# Mutating a minibinder against Lmo0379

The target is the Listeria protein Lmo0379.

Target sequence: MFKIIESKIKSQGQLSYFKDSHEFISEPRINSDTTILVGYIYIGFDSEYNESTQIWGFHHDFNWKSSKLTPPKFIQGKIILNEDFINPGESKRIGAANSWETIYDESSGWLRFGGVNNSVETCYVEFFPNTIMGIDENGDITELWLCPTLK

Starting binder sequence: QKKYKLLVKLHRFSNGGVDIIFLVYNKENPSDYEVVSFIVDSEEAAFLIKERTFKIVSDWEFKVIDSDGNRLTLERVKVEEVEEV

Folding the sequences together gives this model.
Amino acid sequence: MFKIIESKIKSQGQLSYFKDSHEFISEPRINSDTTILVGYIYIGFDSEYNESTQIWGFHHDFNWKSSKLTPPKFIQGKIILNEDFINPGESKRIGAANSWETIYDESSGWLRFGGVNNSVETCYVEFFPNTIMGIDENGDITELWLCPTLK
Amino acid sequence: QKKYKLLVKLHRFSNGGVDIIFLVYNKENPSDYEVVSFIVDSEEAAFLIKERTFKIVSDWEFKVIDSDGNRLTLERVKVEEVEEV
Repeated sequence: MFKIIESKIKSQGQLSYFKDSHEFISEPRINSDTTILVGYIYIGFDSEYNESTQIWGFHHDFNWKSSKLTPPKFIQGKIILNEDFINPGESKRIGAANSWETIYDESSGWLRFGGVNNSVETCYVEFFPNTIMGIDENGDITELWLCPTLK
Repeated sequence: QKKYKLLVKLHRFSNGGVDIIFLVYNKENPSDYEVVSFIVDSEEAAFLIKERTFKIVSDWEFKVIDSDGNRLTLERVKVEEVEEV
């Protein structure tokens, strides 16, 4: 489903979480034609290169579990959406996320939305500031690691 | 007076489709909540679902149709107990 391009160029912007509306918002807004739904979080991809842009969307905090988190080692880069998976302008939901849980570390501000992941070959890519996707050896998303500014 | 809050979010796609999301939660006990969403073909369809959802709940249930066409019922609440935010 996904491929990775490593890049030393860091994306610019800010990931925020608005508690009253239960939403993630990435700024500045980047145009996205294709959307992958991970729960109710949207991951955008541009139409020109099928490259990841940013996230936004709804994610309530009523069932978050508190625990200490250490984010994994990650690379800077972009995620490429496979053209065979989805047509430009379409949206597709990732079914695995229905069973995922959210863990939040209040001391560091890191949040993990994901399932049980026993793969040692998962690659973690920061494609927007404080926005990390885990991708396993099959090219499937395993988790999101997010460190939003709280609003 | 109102015991529950309703949060409604609409997210548009490039093809004109909309994902409409409903969160209903108890103000005094947020662990008492329900979330459901639909992907529909237009903003007009999303607006009709939102409007009909409030009207349907007036009779003891909150009925929402998910993206698979299944009806969901929030049997624990009435419309007069719900405040849209």

All structures and binding outcomes here are computed predictions, and none has been measured in an experiment.

## The binder's sheet and its loops

Trial 1 combines N15Y, in a binder loop, with L23D, on strand 2, and the pair is expected to hurt. N15 only grazes the target's G89 and E90, while L23 rests against the target's F58 and F62. The model cannot place the variant reliably. Putting a charge against those aromatic rings is a plausible cause, though its effect cannot be separated from that of N15Y.

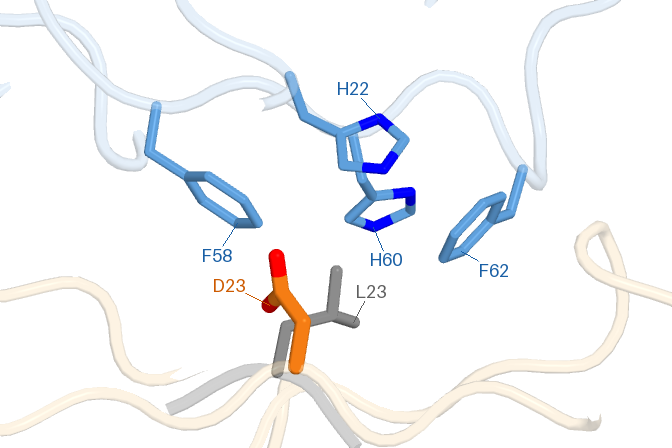
L23D, with the variant laid onto the earlier design's pose, showing the old side chain in gray, the new one in orange and the target's H22, F58, H60 and F62 in blue. Throughout, dashed lines are the polar contacts of just the one model drawn; the discussion ignores those that don't recur across predictions.

Trial 2 makes F13Y on strand 1 of the starting design, leaving it less likely to bind, by the model. F13 lies against the target's T35, L37 and S91. Tyrosine adds only a hydroxyl, yet the complex becomes uncertain, which suggests that this patch lacks either room or a hydrogen-bond partner for it.

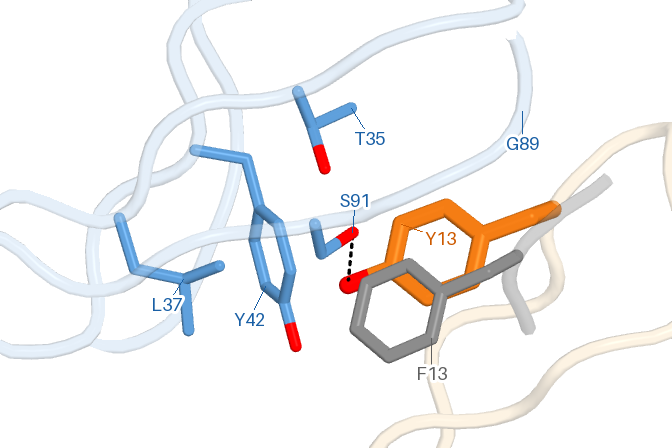
F13Y beside the target's T35, L37, Y42 and S91.

In trial 3, V36I and S37K on strand 3 are together expected to hurt. V36 hardly reaches the target's Y40, whereas S37 sits against that ring and hydrogen-bonds to the target's R93. No dependable arrangement emerges for the variant. A long, positive lysine may be unwelcome beside an arginine, but V36I could also contribute.

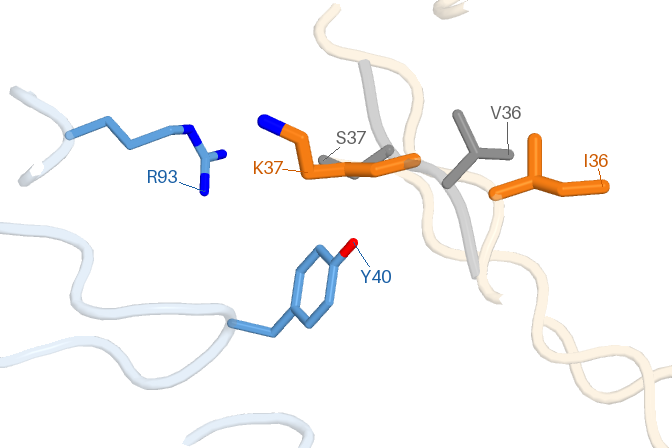
S37K and V36I near the target's Y40 and R93.

Trial 4, L7I on strand 1, leaves predicted binding about the same. Leucine contacts the target's F58, while isoleucine merely brushes the target's H22. The leucine's contact therefore seems dispensable, and the mutation is not kept.

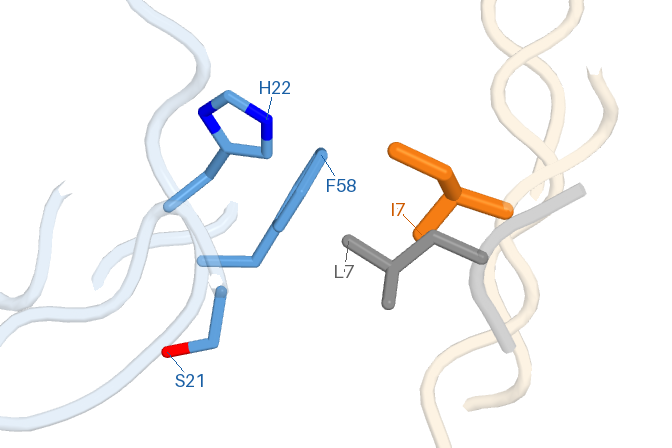
L7I with the target's S21, H22 and F58.

Trial 5 introduces I39F on strand 3, and the model finds binding less likely. I39 makes only glancing contact with the target's L37. The larger ring may fit poorly there, but the variant's placement is too uncertain to show why. The starting binder remains the best design so far.

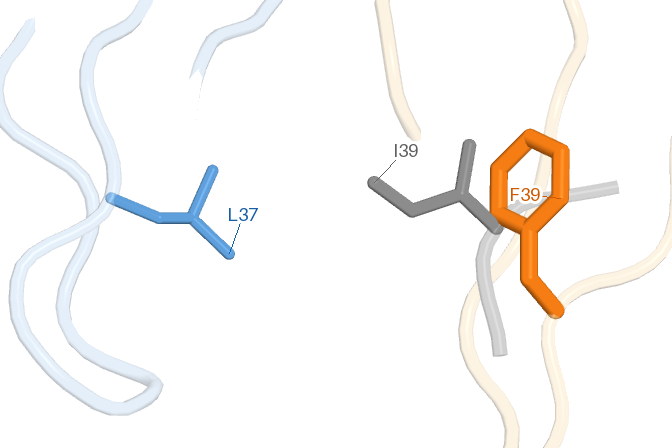
I39F next to the target's L37.

## Strand 1 and the region around the target's E23

Trial 6 makes H11Y on strand 1, which is expected to help greatly. Histidine touches the target's Y42 and G57. Tyrosine keeps those contacts, extends to the target's W56 and F58, and hydrogen-bonds to its E23 side chain and F58 backbone. The longer aromatic side chain appears to fill the site better while finding polar partners for its tip. This seems to outweigh the packing that the binder's L7, K9 and F13 lose against the target's F58, E23 and L37, respectively. H11Y is carried forward.

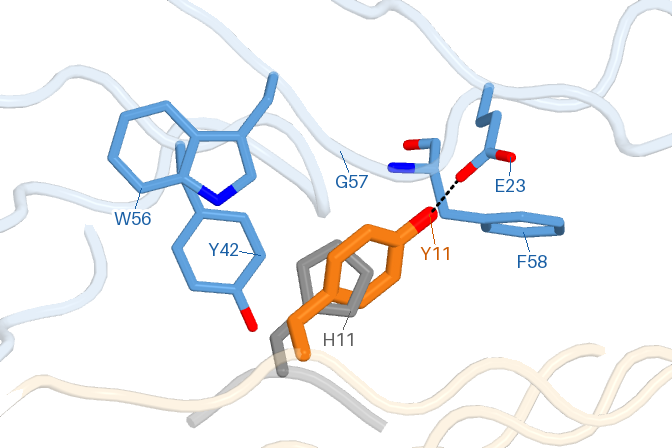
H11Y among the target's E23, Y42, W56, G57 and F58.

Trial 7 adds K9A on strand 1 and L72I on strand 5, and the result is less likely to bind, by the model. K9 forms a salt bridge with the target's E23 and leans on its F58; alanine loses the bridge and scarcely reaches the ring. The binder's L7, P30 and V35 also lose contacts. Position 72 has no lasting contact with the target in either form, so losing the lysine is the likelier explanation.

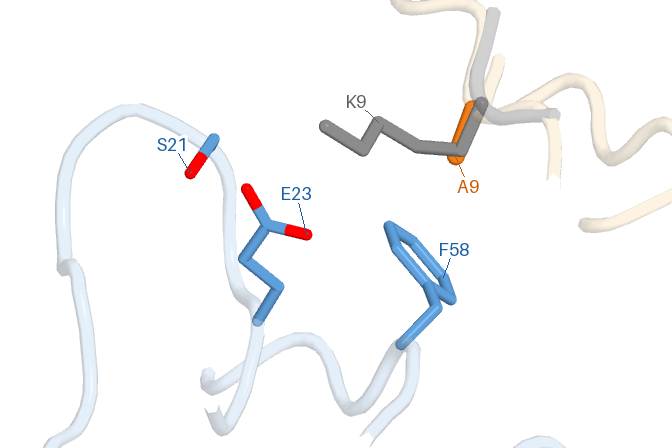
K9A opposite the target's S21, E23 and F58.

Trial 8 pairs K9R with S37Y, a combination expected to hurt. Arginine preserves the salt bridge to the target's E23 but gives up contact with its F58. Tyrosine at binder position 37 spreads from the target's Y40 onto L37 and R93, while the binder's S14 loses its hydrogen bond to the backbone of the target's D33. The added bulk may shift that loop, although either mutation could be responsible.

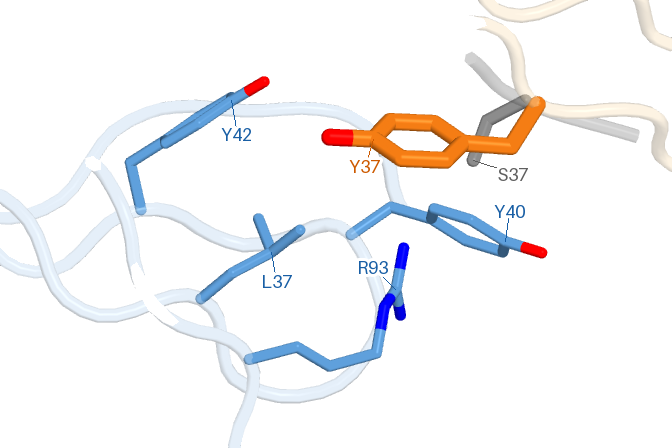
S37Y with the target's L37, Y40, Y42 and R93.

## The target's aromatic surface

In trial 9, V35E on strand 3 and E43K on helix 1 make binding less likely, by the model. V35 nestles against the target's Y40 and F58. Glutamate retains the Y40 contact and hydrogen-bonds to the target's H60, but leaves F58, which the binder's L7 now touches. Position 43 makes no consistent contact before or after. The new hydrogen bond may not repay the cost of drawing a charge out of water onto an aromatic surface.

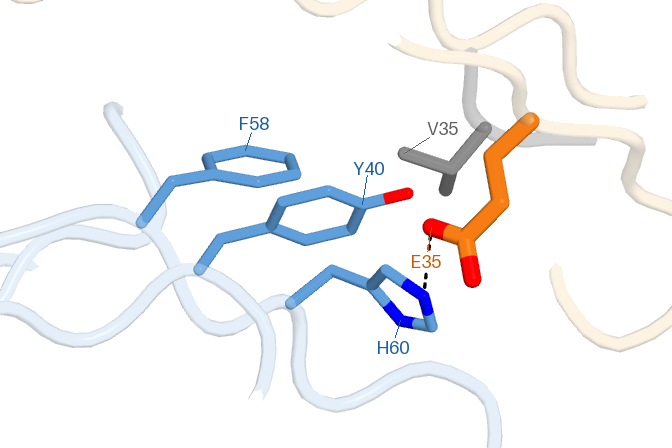
V35E near the target's Y40, F58 and H60.

Trial 10 tests V35Y alone, and it is expected to hurt badly. Valine's fit against the target's Y40 and F58 gives way to a complex the model cannot settle. Read alongside the glutamate variant, this suggests that the position suits a side chain that is both small and nonpolar.

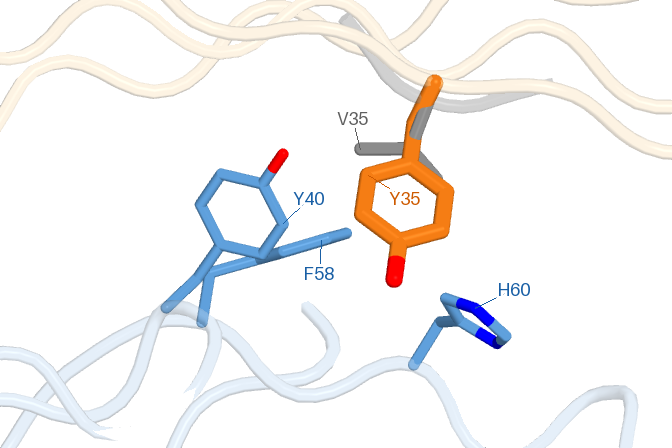
V35Y beside the target's Y40, F58 and H60.

Trial 11 makes V8A and Y11F, both on strand 1, and the model rates the variant less likely to bind. Phenylalanine still touches the target's E23, Y42, W56, G57 and F58, but cannot make tyrosine's hydrogen bonds. The binder's L7 also slips off the target's H22. The missing hydroxyl is a reasonable explanation, though V8A, with no regular target contact, might affect the binder's own fold.

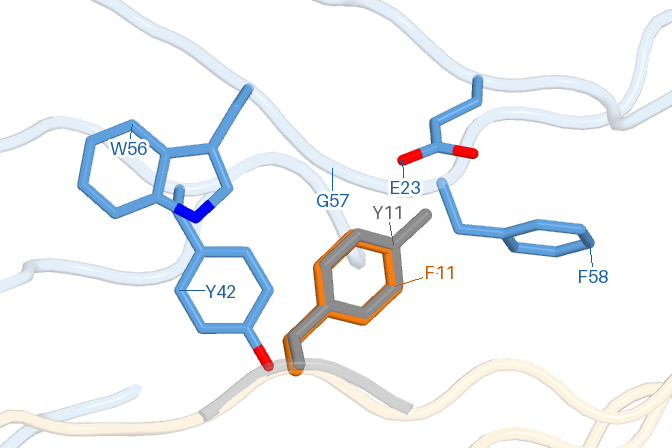
Y11F within reach of the target's E23, Y42, W56, G57 and F58.

With I21F on strand 2, trial 12 is far less likely to bind, by the model. Isoleucine lies against the target's Y40 and F58, and phenylalanine keeps both while adding the target's Y42. The contacts alone do not explain so large a setback; the ring may crowd a space that isoleucine already fills.

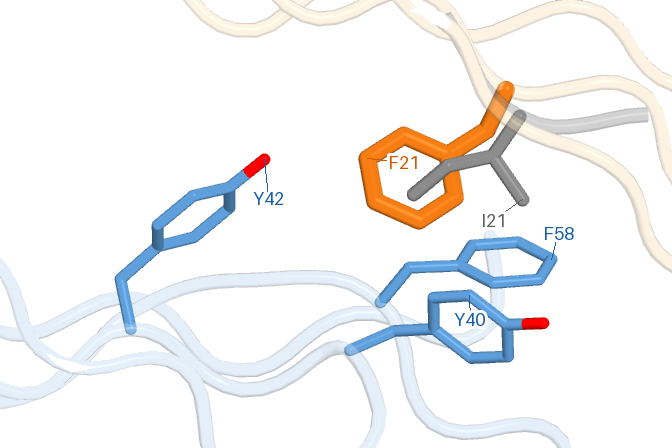
I21F facing the target's Y40, Y42 and F58.

Trial 13 combines F13M with I39V and is expected to make little difference. In the best design so far, F13 touches the target's Y42 and S91, and methionine does the same. Valine gives up I39's faint contact with the target's L37 and R93. The binder's S37 gains a hydrogen bond to the target's Y40, while its N15 and Y33 lose theirs to the target's G89 and N63. A flexible nonpolar chain seems acceptable at position 13, but neither mutation is kept.

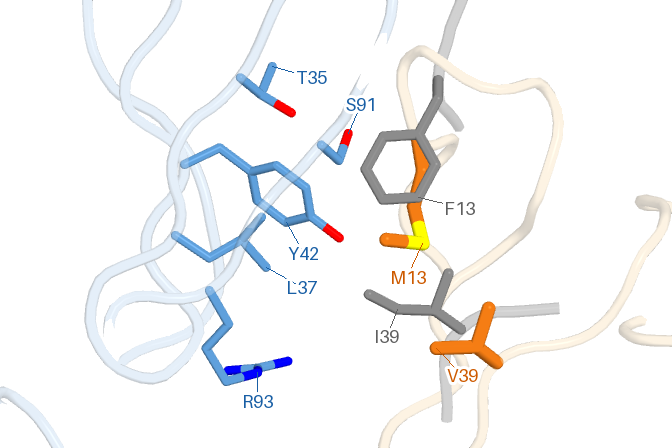
F13M and I39V with the target's T35, L37, Y42, S91 and R93.

Trial 14, Y11M, is expected to hurt severely. Methionine touches only the target's Y42 and G57, losing tyrosine's hydrogen bonds and its reach to the target's W56 and F58. The binder's K9 and F13 recover some packing, while its L7 and V35 lose some. Together with histidine and phenylalanine, this points to a site that favors both a large ring and a hydroxyl at its tip.

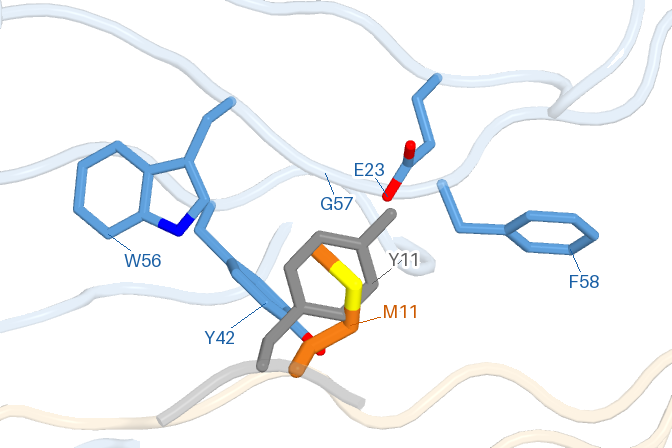
Y11M surrounded by the target's E23, Y42, W56, G57 and F58.

## The target's R93 and the edges of the interface

Trial 15 brings D19E on strand 2 together with P30K in a loop, and binding becomes far more likely, by the model. D19 already hydrogen-bonds to the target's Y42 and forms a salt bridge with its R93. Glutamate, one carbon longer, keeps both and moves its packing from the target's Y42 to Y40. Lysine only skims the target's F62, where proline rested.

Elsewhere, the binder's F13 gains contact with the target's T35 and L37, and N15 exchanges its earlier hydrogen bond to the target's G89 for one between backbones. The binder's Y11 and Y33 lose hydrogen bonds to the target's F58 backbone and N63, respectively. The longer acid may let the sheet settle more comfortably, but neither mutation is tested alone. Both join H11Y in the best design so far.

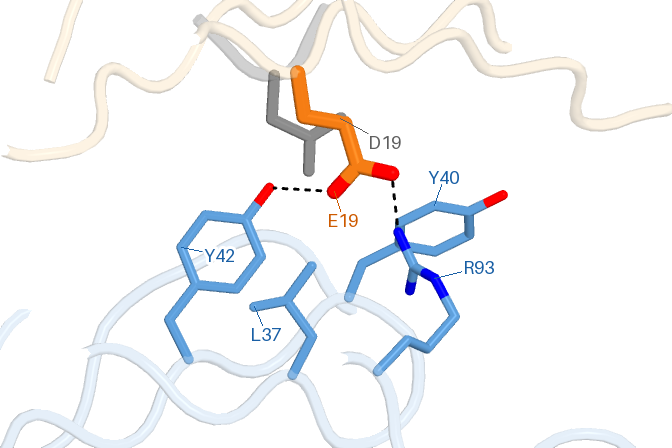
D19E with the target's L37, Y40, Y42 and R93.

In trial 16, D66M on strand 4 is expected neither to help nor to hurt. Neither side chain engages the target consistently, which probably explains the indifference, although the backbone hydrogen bond between the binder's N15 and the target's G89 disappears. The mutation is dropped.

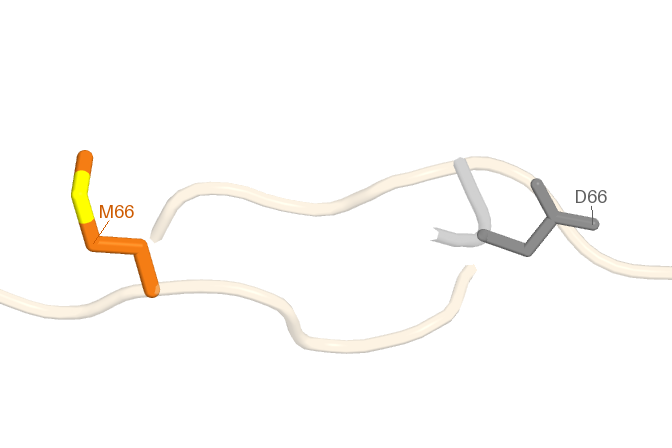
D66M, with the old binder laid onto the new pose and no target residue close enough to draw.

Trial 17 makes F13L and V35D, which together are expected to hurt. Leucine keeps contact with the target's S91 but trades its T35 and L37 for Y42. Aspartate replaces valine's nonpolar contact with hydrogen bonds to the target's Y40 and H60. The binder's Y11 and S14 gain hydrogen bonds too, yet S14 loses packing against the target's D33, and N15 loses its hold on the target's G89. As with V35E, new polar contacts may be a poor exchange for nonpolar fit, though F13L could share the blame.

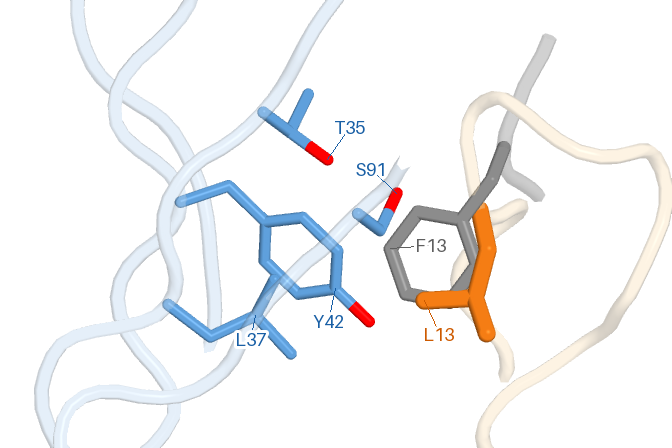
F13L near the target's T35, L37, Y42 and S91.

Trial 18, with N29D in a loop and K63R on strand 4, is about as likely to bind as the best design so far, by the model. Both are modest substitutions at positions without persistent target contact, before or after, and neither is carried forward.

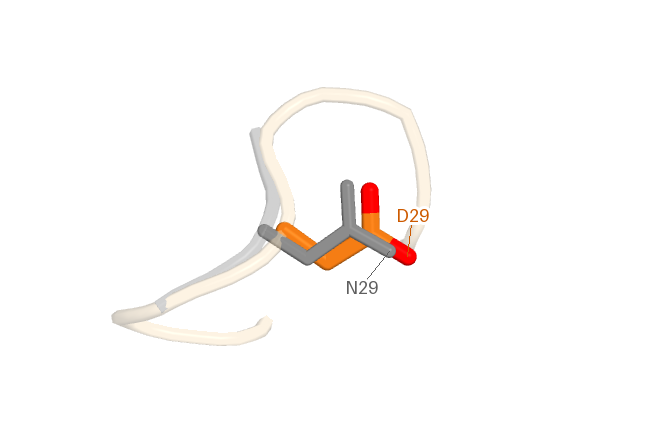
N29D, with no target residue near enough to appear.

Trial 19 places T53V in helix 1, and predicted binding is essentially unchanged. Neither threonine nor valine holds a contact with the target. The binder's Y33 regains its hydrogen bond to the target's N63 without evident benefit, and the mutation is not kept.

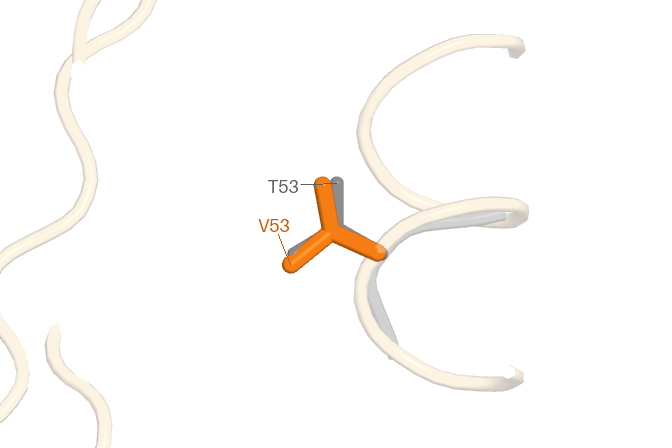
T53V, with no target residue in drawing range.

## The whole interface

The best design overall comes from trial 15 and carries H11Y, D19E and P30K. By the model, it is far more likely to bind than the starting binder, and its interface is predicted with confidence.

Final binder sequence: QKKYKLLVKLYRFSNGGVEIIFLVYNKENKSDYEVVSFIVDSEEAAFLIKERTFKIVSDWEFKVIDSDGNRLTLERVKVEEVEEV

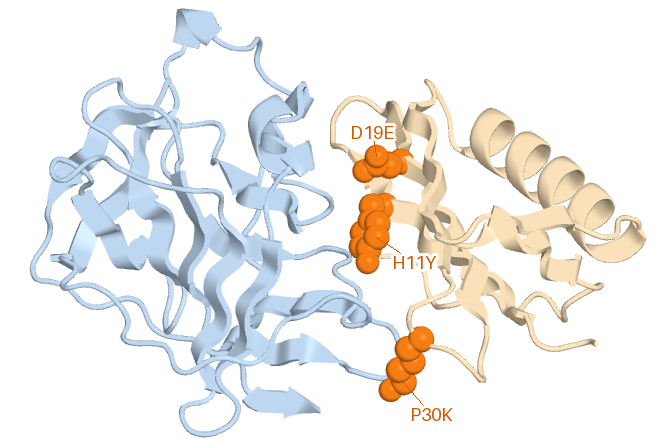
The final complex, with the target in pale blue, the binder in pale orange and the side chains from H11Y, D19E and P30K as orange spheres.

The predictions favor a binder sheet that covers the target's aromatic surface with nonpolar side chains and well-placed polar groups. The clearest preference is for tyrosine at binder position 11, with its ring against the target's Y42, W56, G57 and F58 and its hydroxyl bonded to E23. Nearby, the binder's K9 pairs with the target's E23, and its E19 with the target's R93 and Y42, although glutamate's advantage is seen only alongside P30K.

The binder's I21, L23 and V35 supply aliphatic contact with the target's Y40, F58 and F62. Position 13 suits phenylalanine and appears to tolerate methionine. At the edges, the binder's Y25 and Y33 meet the target's F62, and S14 and N15 hold its D33 and G89, though no trial isolates their contributions.

The predictions disfavor aromatic rings at binder positions 21, 35 and 39, tyrosine at 13, and replacing Y11. Paired mutations also caution against acids at 23 or 35, large side chains at 37, and replacing K9. Mutations confined to positions without target contact bring no predicted gain, and extra contacts appear worthwhile only when the side chain's size and polarity suit the site.